Designing a minibinder against ApaG

The target is the bacterial protein ApaG: MTGRAPRPERPRWAFSLQPEPVPAQGGDMSTTTTEGIRITVKPAYWPERSAPESGHYAFMYTVEIANVGNLPAQLRSRHWVITDAHGRIEEVRGEGVVGKQPRLEPGERFEYTSWAMLRTAFGSMRGSYALVRPNGLQFDAQIGEFALTLPNALH

The starting binder is: QSESLEGLSAEELQALIMARSNAALDIVEGIMSEAYSATDDEEEKEELNDLLYDMKNAIFRYYPP

Co-folded model of the target and the binder:
């Protein structure tokens, strides 16, 4: 999907429960620009894959990676740092994102959705993407810290 | 399986990865639910719950790359 290809409007029967006033996000959005690469992350709580009574809290996050600079860059790898409410840290490293290493010309963007699980009802994520310029110069685009929280959490 | 994915748009790839991740989660949860129901030992139940978490977490972190 170009990020979030239009899903059909959900039929009203798809939500049989009366919704609580639930924001679309399960935490604060983050936006950070590094060397002309803007990283925006929108988190959301994923109740269908959570089991709070068992200490399993699932979250989705949608990432937009936009080249707002003047030079091309290609994403090579990702590094995530995930922290739960007890301060436990998990690091994730891998090649690419969703099976791709996007090459971004100036003005281009790439959007994807992924997910994370915590043992606590809140936590945070931060990290970086490693990118390379056509001349071989490598740099890390920063992912500013964002919170993973349940909807309607008071701060 | 990357060759079979080469012709997909980013939208198609994301949808496929989401569908495969959900299928894997359903399978893991089903298997572990059966194992959980097969024991009365509370220590085994806690171990199975932790294992289920770790398996779901692995799917969340690595299966859709």
């Amino acid at each position: 999907m170009t990020g979030r290809a239009p899903r059909p409007e959900r039929p009203r029967w798809a939500f049989s429960l009366q919704p609580e006033p639930v924001p679309a996000q399960g935490g604060d959005m983050s936006t950070t620009t590094t060397e002309g690469i803007r990283i925006t992350v929108k988190p959301a709580y994923w109740p269908e894959r959570s089991a709070p009574e068992s200490g399993h809290y699932a979250f989705m996050y949608t990432v937009e990676i936009a080249n707002v600079g003047n030079l091309p860059a290609q994403l090579r790898s990702r590094h995530w740092v995930i922290t739960d409410a007890h301060g436990r840290i998990e690091e994730v490293r891998g090649e690419g994102v969703v099976g791709k290493q996007p090459r971004l010309e100036p003005g281009e963007r790439f959007e994807y959705t992924s997910w994370a699980m915590l043992r606590t009802a809140f936590g945070s994520m931060r990290g970086s993407y490693a990118l390379v310029r056509p001349n071989g110069l490598q740099f890390d685009a920063q992912i500013g810290e964002f919170a993973l929280t349940l909807p309607n959490a008071l701060h | 399986q990357s060759e079979s994915l080469e012709g997909l748009s980013a939208e198609e790839l994301q949808a496929l990865i989401m569908a495969r991740s959900n299928a894997a989660l359903d399978i893991v949860e089903g298997i572990m639910s059966e194992a959980y129901s097969a024991t009365d030992d509370e220590e085994e139940k806690e171990e199975l719950n932790d294992l289920l978490y770790d398996m779901k977490n692995a799917i969340f972190r690595y299966y859709p790359p």

All structures and outcomes here are computed predictions, not measurements.

Problem 1. The starting binder is the first template, meaning the best design so far. Its A10 touches target F110, and its P65 touches target V98. What happens to binding with A to L at position 10 and P to W at position 65?

Solution. Predicted binding weakens, so the template stays. L10 still meets F110, while W65 keeps the backbone hydrogen bond to V98 but leans on target R78. The binder shifts and its Q14 loses a hydrogen bond. Neither mutation can be blamed alone.

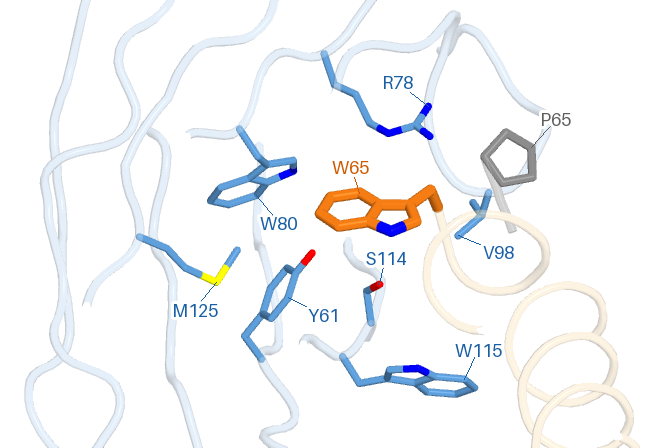
P to W at position 65 near target R78 and V98, with the old side chain gray, the new one orange and target residues blue. Only one of the repeated predictions is pictured each time, with dashes for its possible hydrogen bonds; the discussion ignores those that don't recur across predictions.

Problem 2. Binder F60 rests against target A58, W115, A116 and M117, and binder P64 against W115. Would F to M at position 60 with P to G at position 64 make a stronger or weaker candidate?

Solution. Stronger, the prediction suggests, and this becomes the template. M60 contacts target R49, W115 and M117, and its backbone hydrogen bonds to W115. A more flexible side chain or a tail freed from proline may settle more easily here.

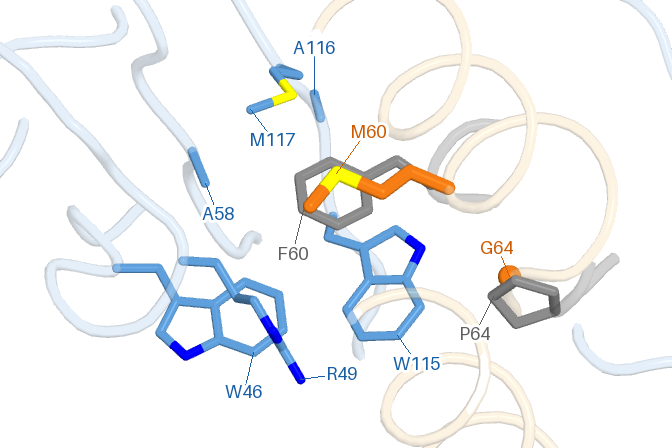
F to M at position 60 and P to G at position 64, with target R49, W115 and M117.

Problem 3. Binder S21 touches target W115, while binder P65 contacts target V98, S114 and W115. Could S to M at position 21 and P to N at position 65 weaken the interaction?

Solution. Unlikely; they are predicted to strengthen it, and both join the template. M21 reaches target W46 as well as W115, and N65 hydrogen bonds to target R78, S114 and W115. Covering aromatic rings and anchoring the tail could both help.

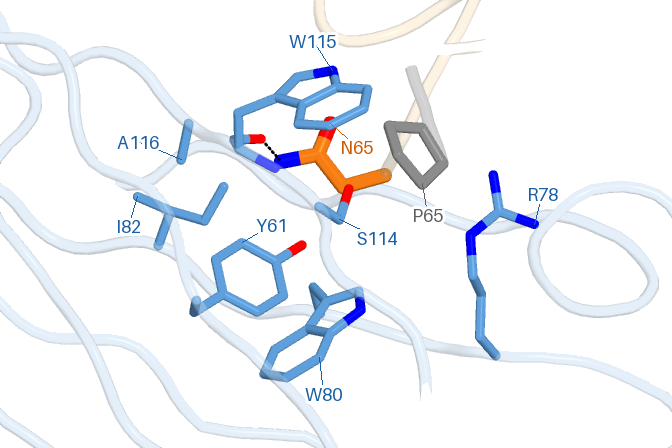
P to N at position 65 near target R78, S114 and W115, with the old binder overlaid on the new pose.

Problem 4. Binder A10 touches target F110, while binder S33 has no lasting contact. Is the design with A to E at position 10 and S to F at position 33 predicted to bind better?

Solution. No, it is predicted comparable, and the template stays. E10 adds contact with target K100 as binder L13 loses it, and F33 finds no partner. The gains and losses may cancel.

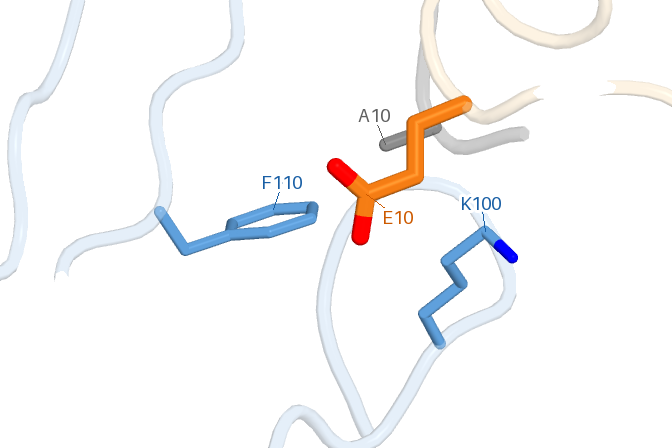
A to E at position 10, with target K100 and F110.

Problem 5. Binder Y53 lies against target H56 and hydrogen bonds to the backbone of target M117, L118 and R119. Binder D54 forms a salt bridge with R119. What happens with Y to V at position 53 and D to Y at position 54?

Solution. Predicted binding gets much weaker, and both are dropped. V53 reaches only target S54 and H56, Y54 has no stable partner, and the shifted binder loses its salt bridges to target R49. Valine lacks tyrosine's reach and hydroxyl, which probably matters.

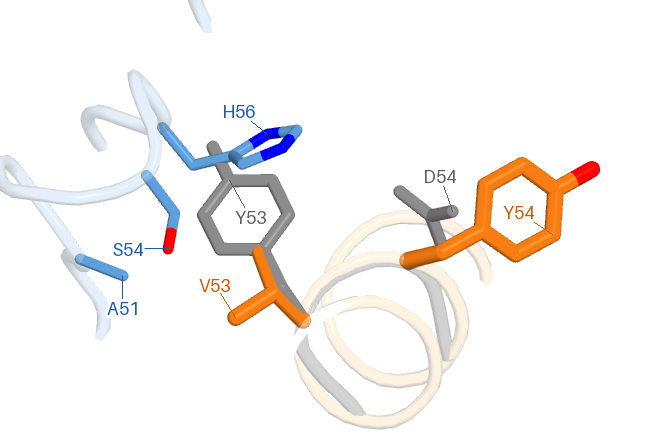
Y to V at position 53 and D to Y at position 54 near target S54 and H56, with the old binder overlaid on the new pose.

Problem 6. Binder M60 contacts target W46, R49, W115 and M117, and binder G64 grazes target R78, S114 and W115. Would M to T at position 60 with G to F at position 64 be stronger or weaker?

Solution. Weaker, by prediction, so the template stands. F64 meets many hydrophobic target residues, including Y61, W80 and I82, but T60 loses W46 and R49. Threonine's poor fit in helices, or the loss of glycine's flexibility, may outweigh the added packing.

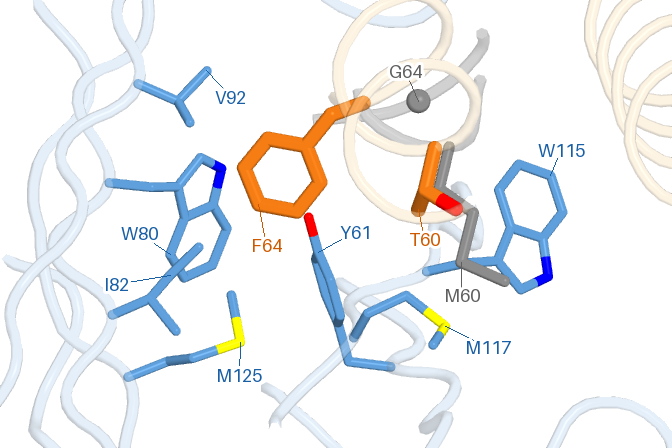
G to F at position 64 and M to T at position 60, with target W80, I82 and W115.

Problem 7. Binder K56 contacts target R49, H56 and M117, and binder N65 bonds to target R78, S114 and W115. Could K to S at position 56 and N to W at position 65 weaken the interaction?

Solution. Unlikely; predicted binding stays similar, and neither is kept. The binder shifts, S56 retains only M117, and W65 lies against target R78, V97, V98 and Y112. New tail packing may offset the lost lysine contacts.

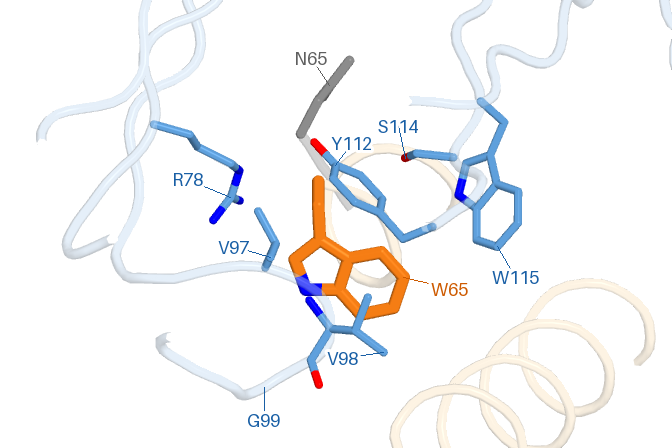
N to W at position 65, with target R78, V97, V98 and Y112.

Problem 8. Binder Y36 has no stable partner, and binder L52 touches target H56. Is the design with Y to R at position 36 and L to S at position 52 predicted to bind better?

Solution. No, it is predicted comparable, leaving the template unchanged. R36 makes no lasting contact and S52 only brushes H56, suggesting that this leucine's packing contributes little.

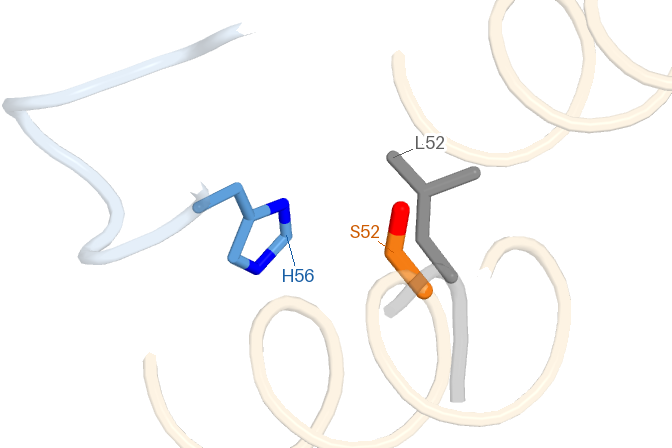
L to S at position 52, with target H56.

Problem 9. Binder D26 forms a salt bridge with target R49, and binder L52 meets target H56. What happens with D to A at position 26 and L to I at position 52?

Solution. Nothing really; predicted binding is roughly unchanged, and the template stays. Both new residues only skim those partners. The salt bridge seems dispensable, perhaps because binder E29 also pairs with R49.

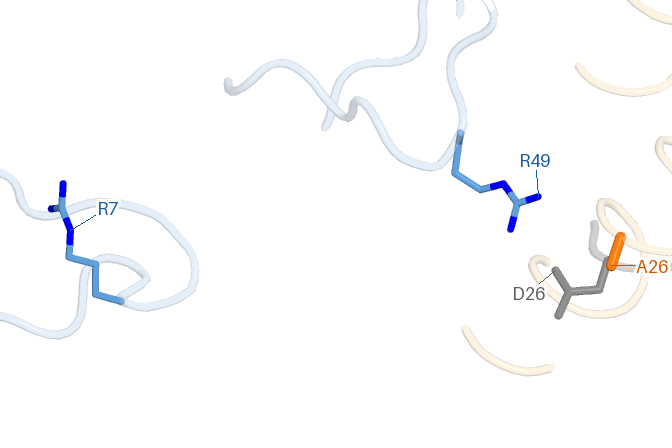
D to A at position 26, with target R7 and R49.

Problem 10. Binder D26 and D50 pair with target R49 and R119, respectively. Would D to W at position 26 with D to E at position 50 be stronger or weaker?

Solution. Neither; it is modelled as equivalent and is not adopted. The binder shifts, with W26 against target R12. E50 keeps the R119 salt bridge, so either acid appears to serve there.

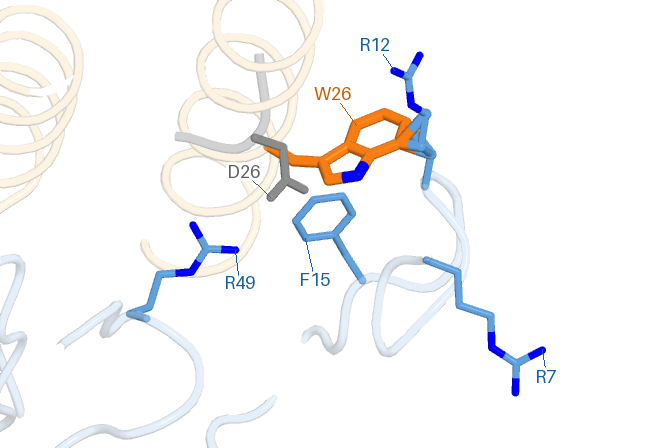
D to W at position 26, with target R12 and R49.

Problem 11. Binder S33 lacks a regular partner, while binder M60 touches target W46, R49, W115 and M117. Could S to D at position 33 and M to F at position 60 weaken the interaction?

Solution. Unlikely; it is expected to stay similar, and the template holds. D33 remains unengaged, and F60 covers much the same hydrophobic patch. Since restoring phenylalanine seems harmless, the gain in design 2 may owe more to G64.

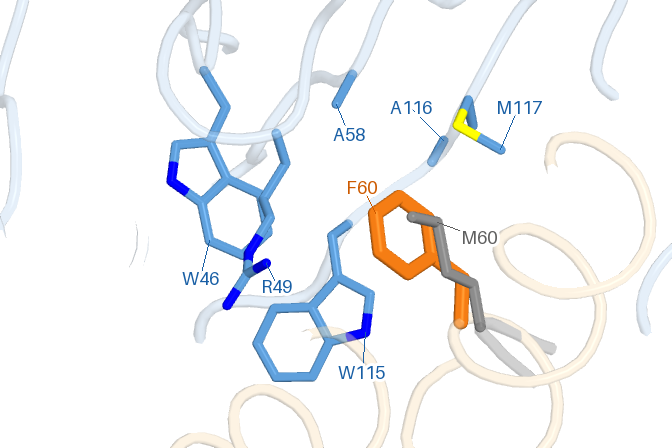
M to F at position 60, with target W46, W115 and M117.

Problem 12. Binder E11 has no lasting contact, and binder M21 lies against target W46 and W115. Is the design with E to K at position 11 and M to W at position 21 predicted to bind better?

Solution. No, it is predicted far worse and is discarded. W21 touches the same tryptophans, but the binder shifts and its M60 loses W46. The larger ring may crowd this patch, though the charge reversal at position 11 could also hurt.

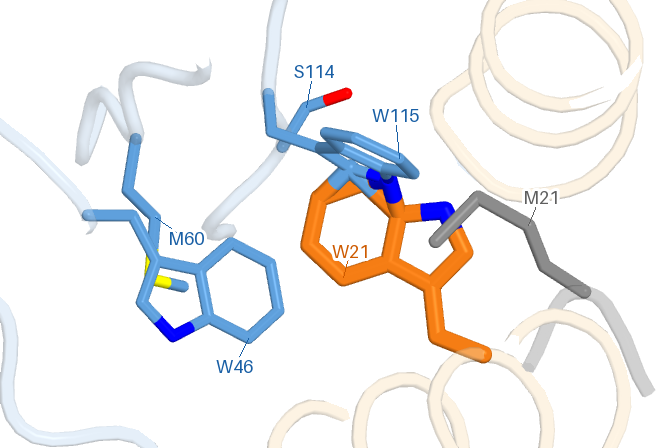
M to W at position 21, with target W46 and W115.

Problem 13. Binder D26 pairs with target R49, and binder D54 with target R119. What happens with D to E at position 26 and D to Q at position 54?

Solution. Predicted binding hardly changes, and the template stays. E26 only grazes R49, and Q54 has no stable contact. Losing both salt bridges is tolerated, which points to the loss of Y53 as the likelier trouble in design 5.

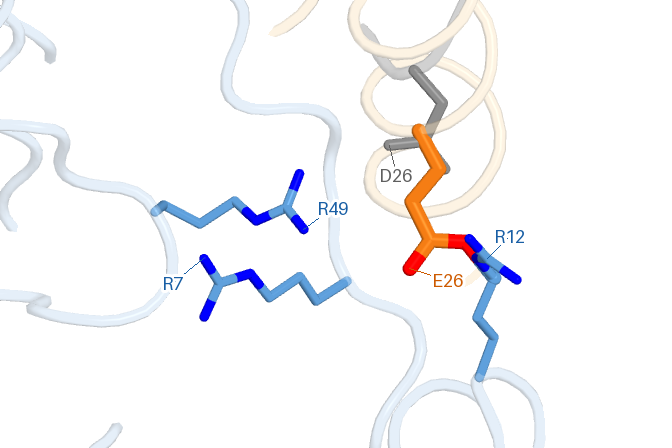
D to E at position 26, with target R7, R12 and R49.

Problem 14. Binder N22 hydrogen bonds to target R49, and binder M60 sits among target W46, R49, W115 and M117. Would N to D at position 22 with M to R at position 60 be stronger or weaker?

Solution. Much weaker, by prediction, so neither is kept. D22 forms a salt bridge with R49 and R60 with target E90, but position 60 loses W46 and M117, and binder M18 loses W115. A charge on this hydrophobic patch may cost more than the bridges return, although D22 could share the blame.

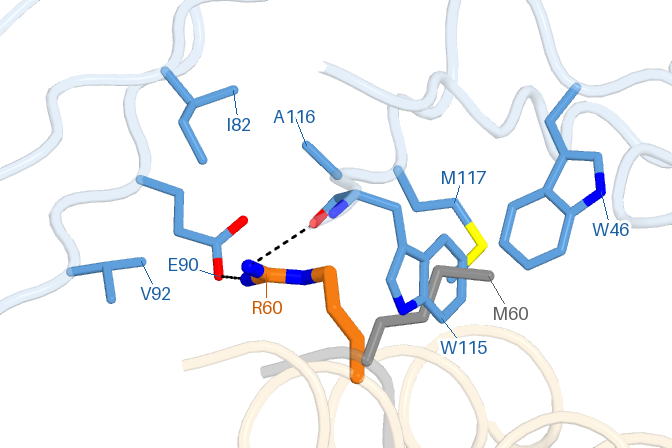
M to R at position 60, with target E90, W115 and A116.

Problem 15. Binder E11 has no regular partner, while binder N22 bonds to target R49. Could E to L at position 11 and N to L at position 22 weaken the interaction?

Solution. Yes, it is predicted to weaken greatly, and the template stands. L11 brushes target K100, L22 trades R49 for target W13, and the binder shifts, losing contacts early in its first helix. Leucine's side chain cannot hydrogen bond, which may matter, but this design also shares the loss of E11 with design 12.

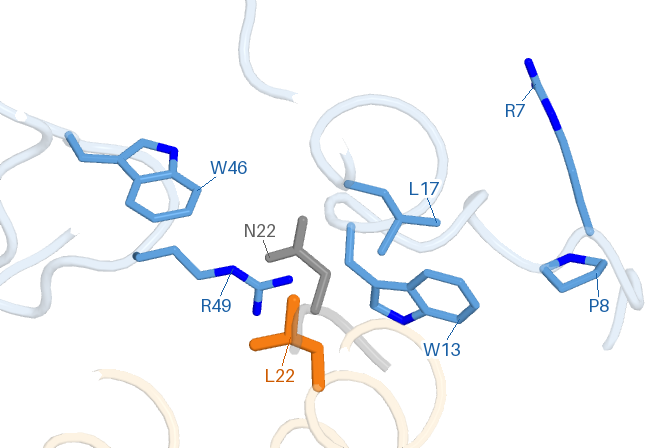
N to L at position 22, with target W13 and R49.

Problem 16. Binder I17 touches target V98 and W115, while binder S33 has no lasting contact. Is the design with I to M at position 17 and S to G at position 33 predicted to bind better?

Solution. Yes, it is predicted better and becomes the template. Neither new residue holds a stable contact, so local interactions do not explain the gain. The binder shifts, bringing its M60 against target A116 and its N65 backbone into a hydrogen bond with target W80, which may help indirectly.

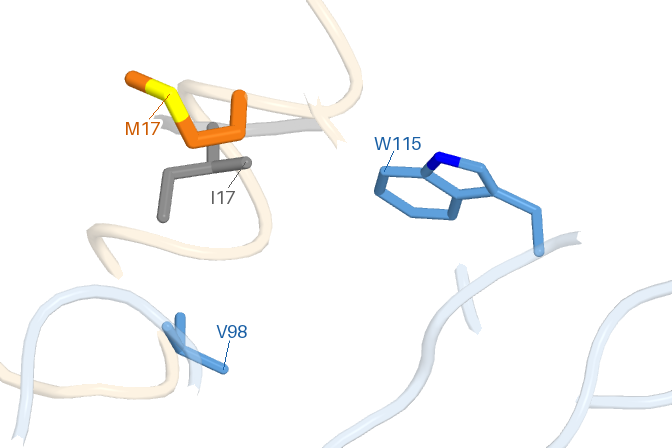
I to M at position 17, with target V98 and W115.

Problem 17. Binder D50 forms a salt bridge with target R119, and binder Y63 grazes target W115. What happens with D to S at position 50 and Y to R at position 63?

Solution. Predicted binding gets much weaker, and both are dropped. The binder cannot be placed reliably, so its new contacts are unknown. Losing the salt bridge or adding positive charge near W115 might be responsible.

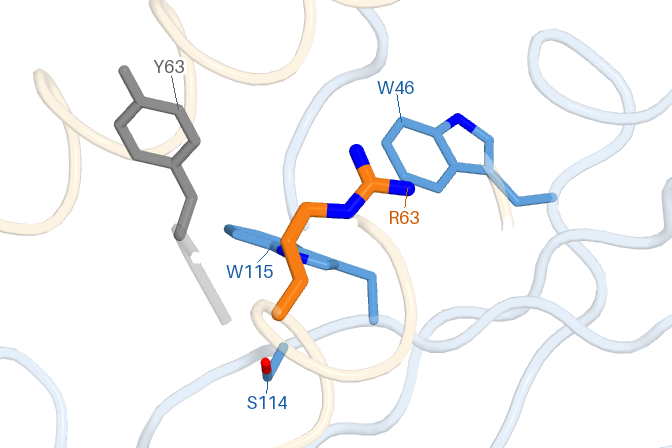
Y to R at position 63 near target W46, S114 and W115, with the variant overlaid on the template's pose.

The best design overall is design 16: QSESLEGLSAEELQALMMARMNAALDIVEGIMGEAYSATDDEEEKEELNDLLYDMKNAIMRYYGN

It carries M17, M21, G33, M60, G64 and N65, and is predicted to bind far better than the starting binder, with a confidently modelled interface.

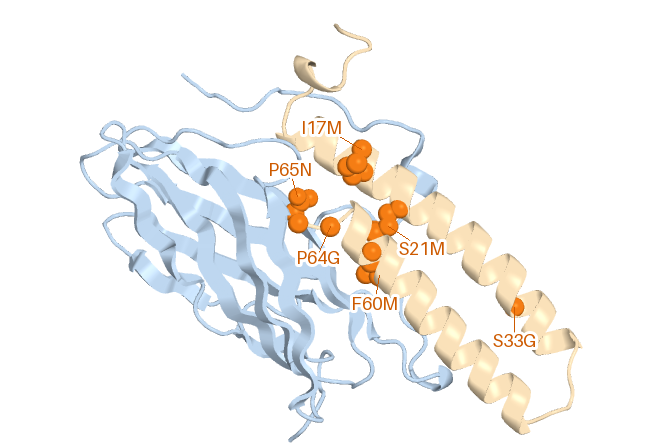
The final complex, with the target pale blue, the binder pale orange and side chains that differ from the start as orange spheres.

The predictions favor hydrophobic cover for target W46, W115 and M117, supplied by binder M18, M21 and either methionine or phenylalanine at position 60. They also favor tyrosine at binder position 53, reaching the target backbone from M117 to R119, probably an acid at position 50, and a tail of G64 and N65 that hydrogen bonds around target R78, W80 and S114. Binder positions 26, 33 and 52 tolerate varied side chains.

Because mutations come in pairs, the cautions are inferences. The predictions argue against shrinking binder Y53, placing a bulky ring at position 21, using threonine or arginine at position 60, or putting arginine at position 63. Binder E11 and N22 are also safer left alone, even though neither holds a stable target contact in the final model.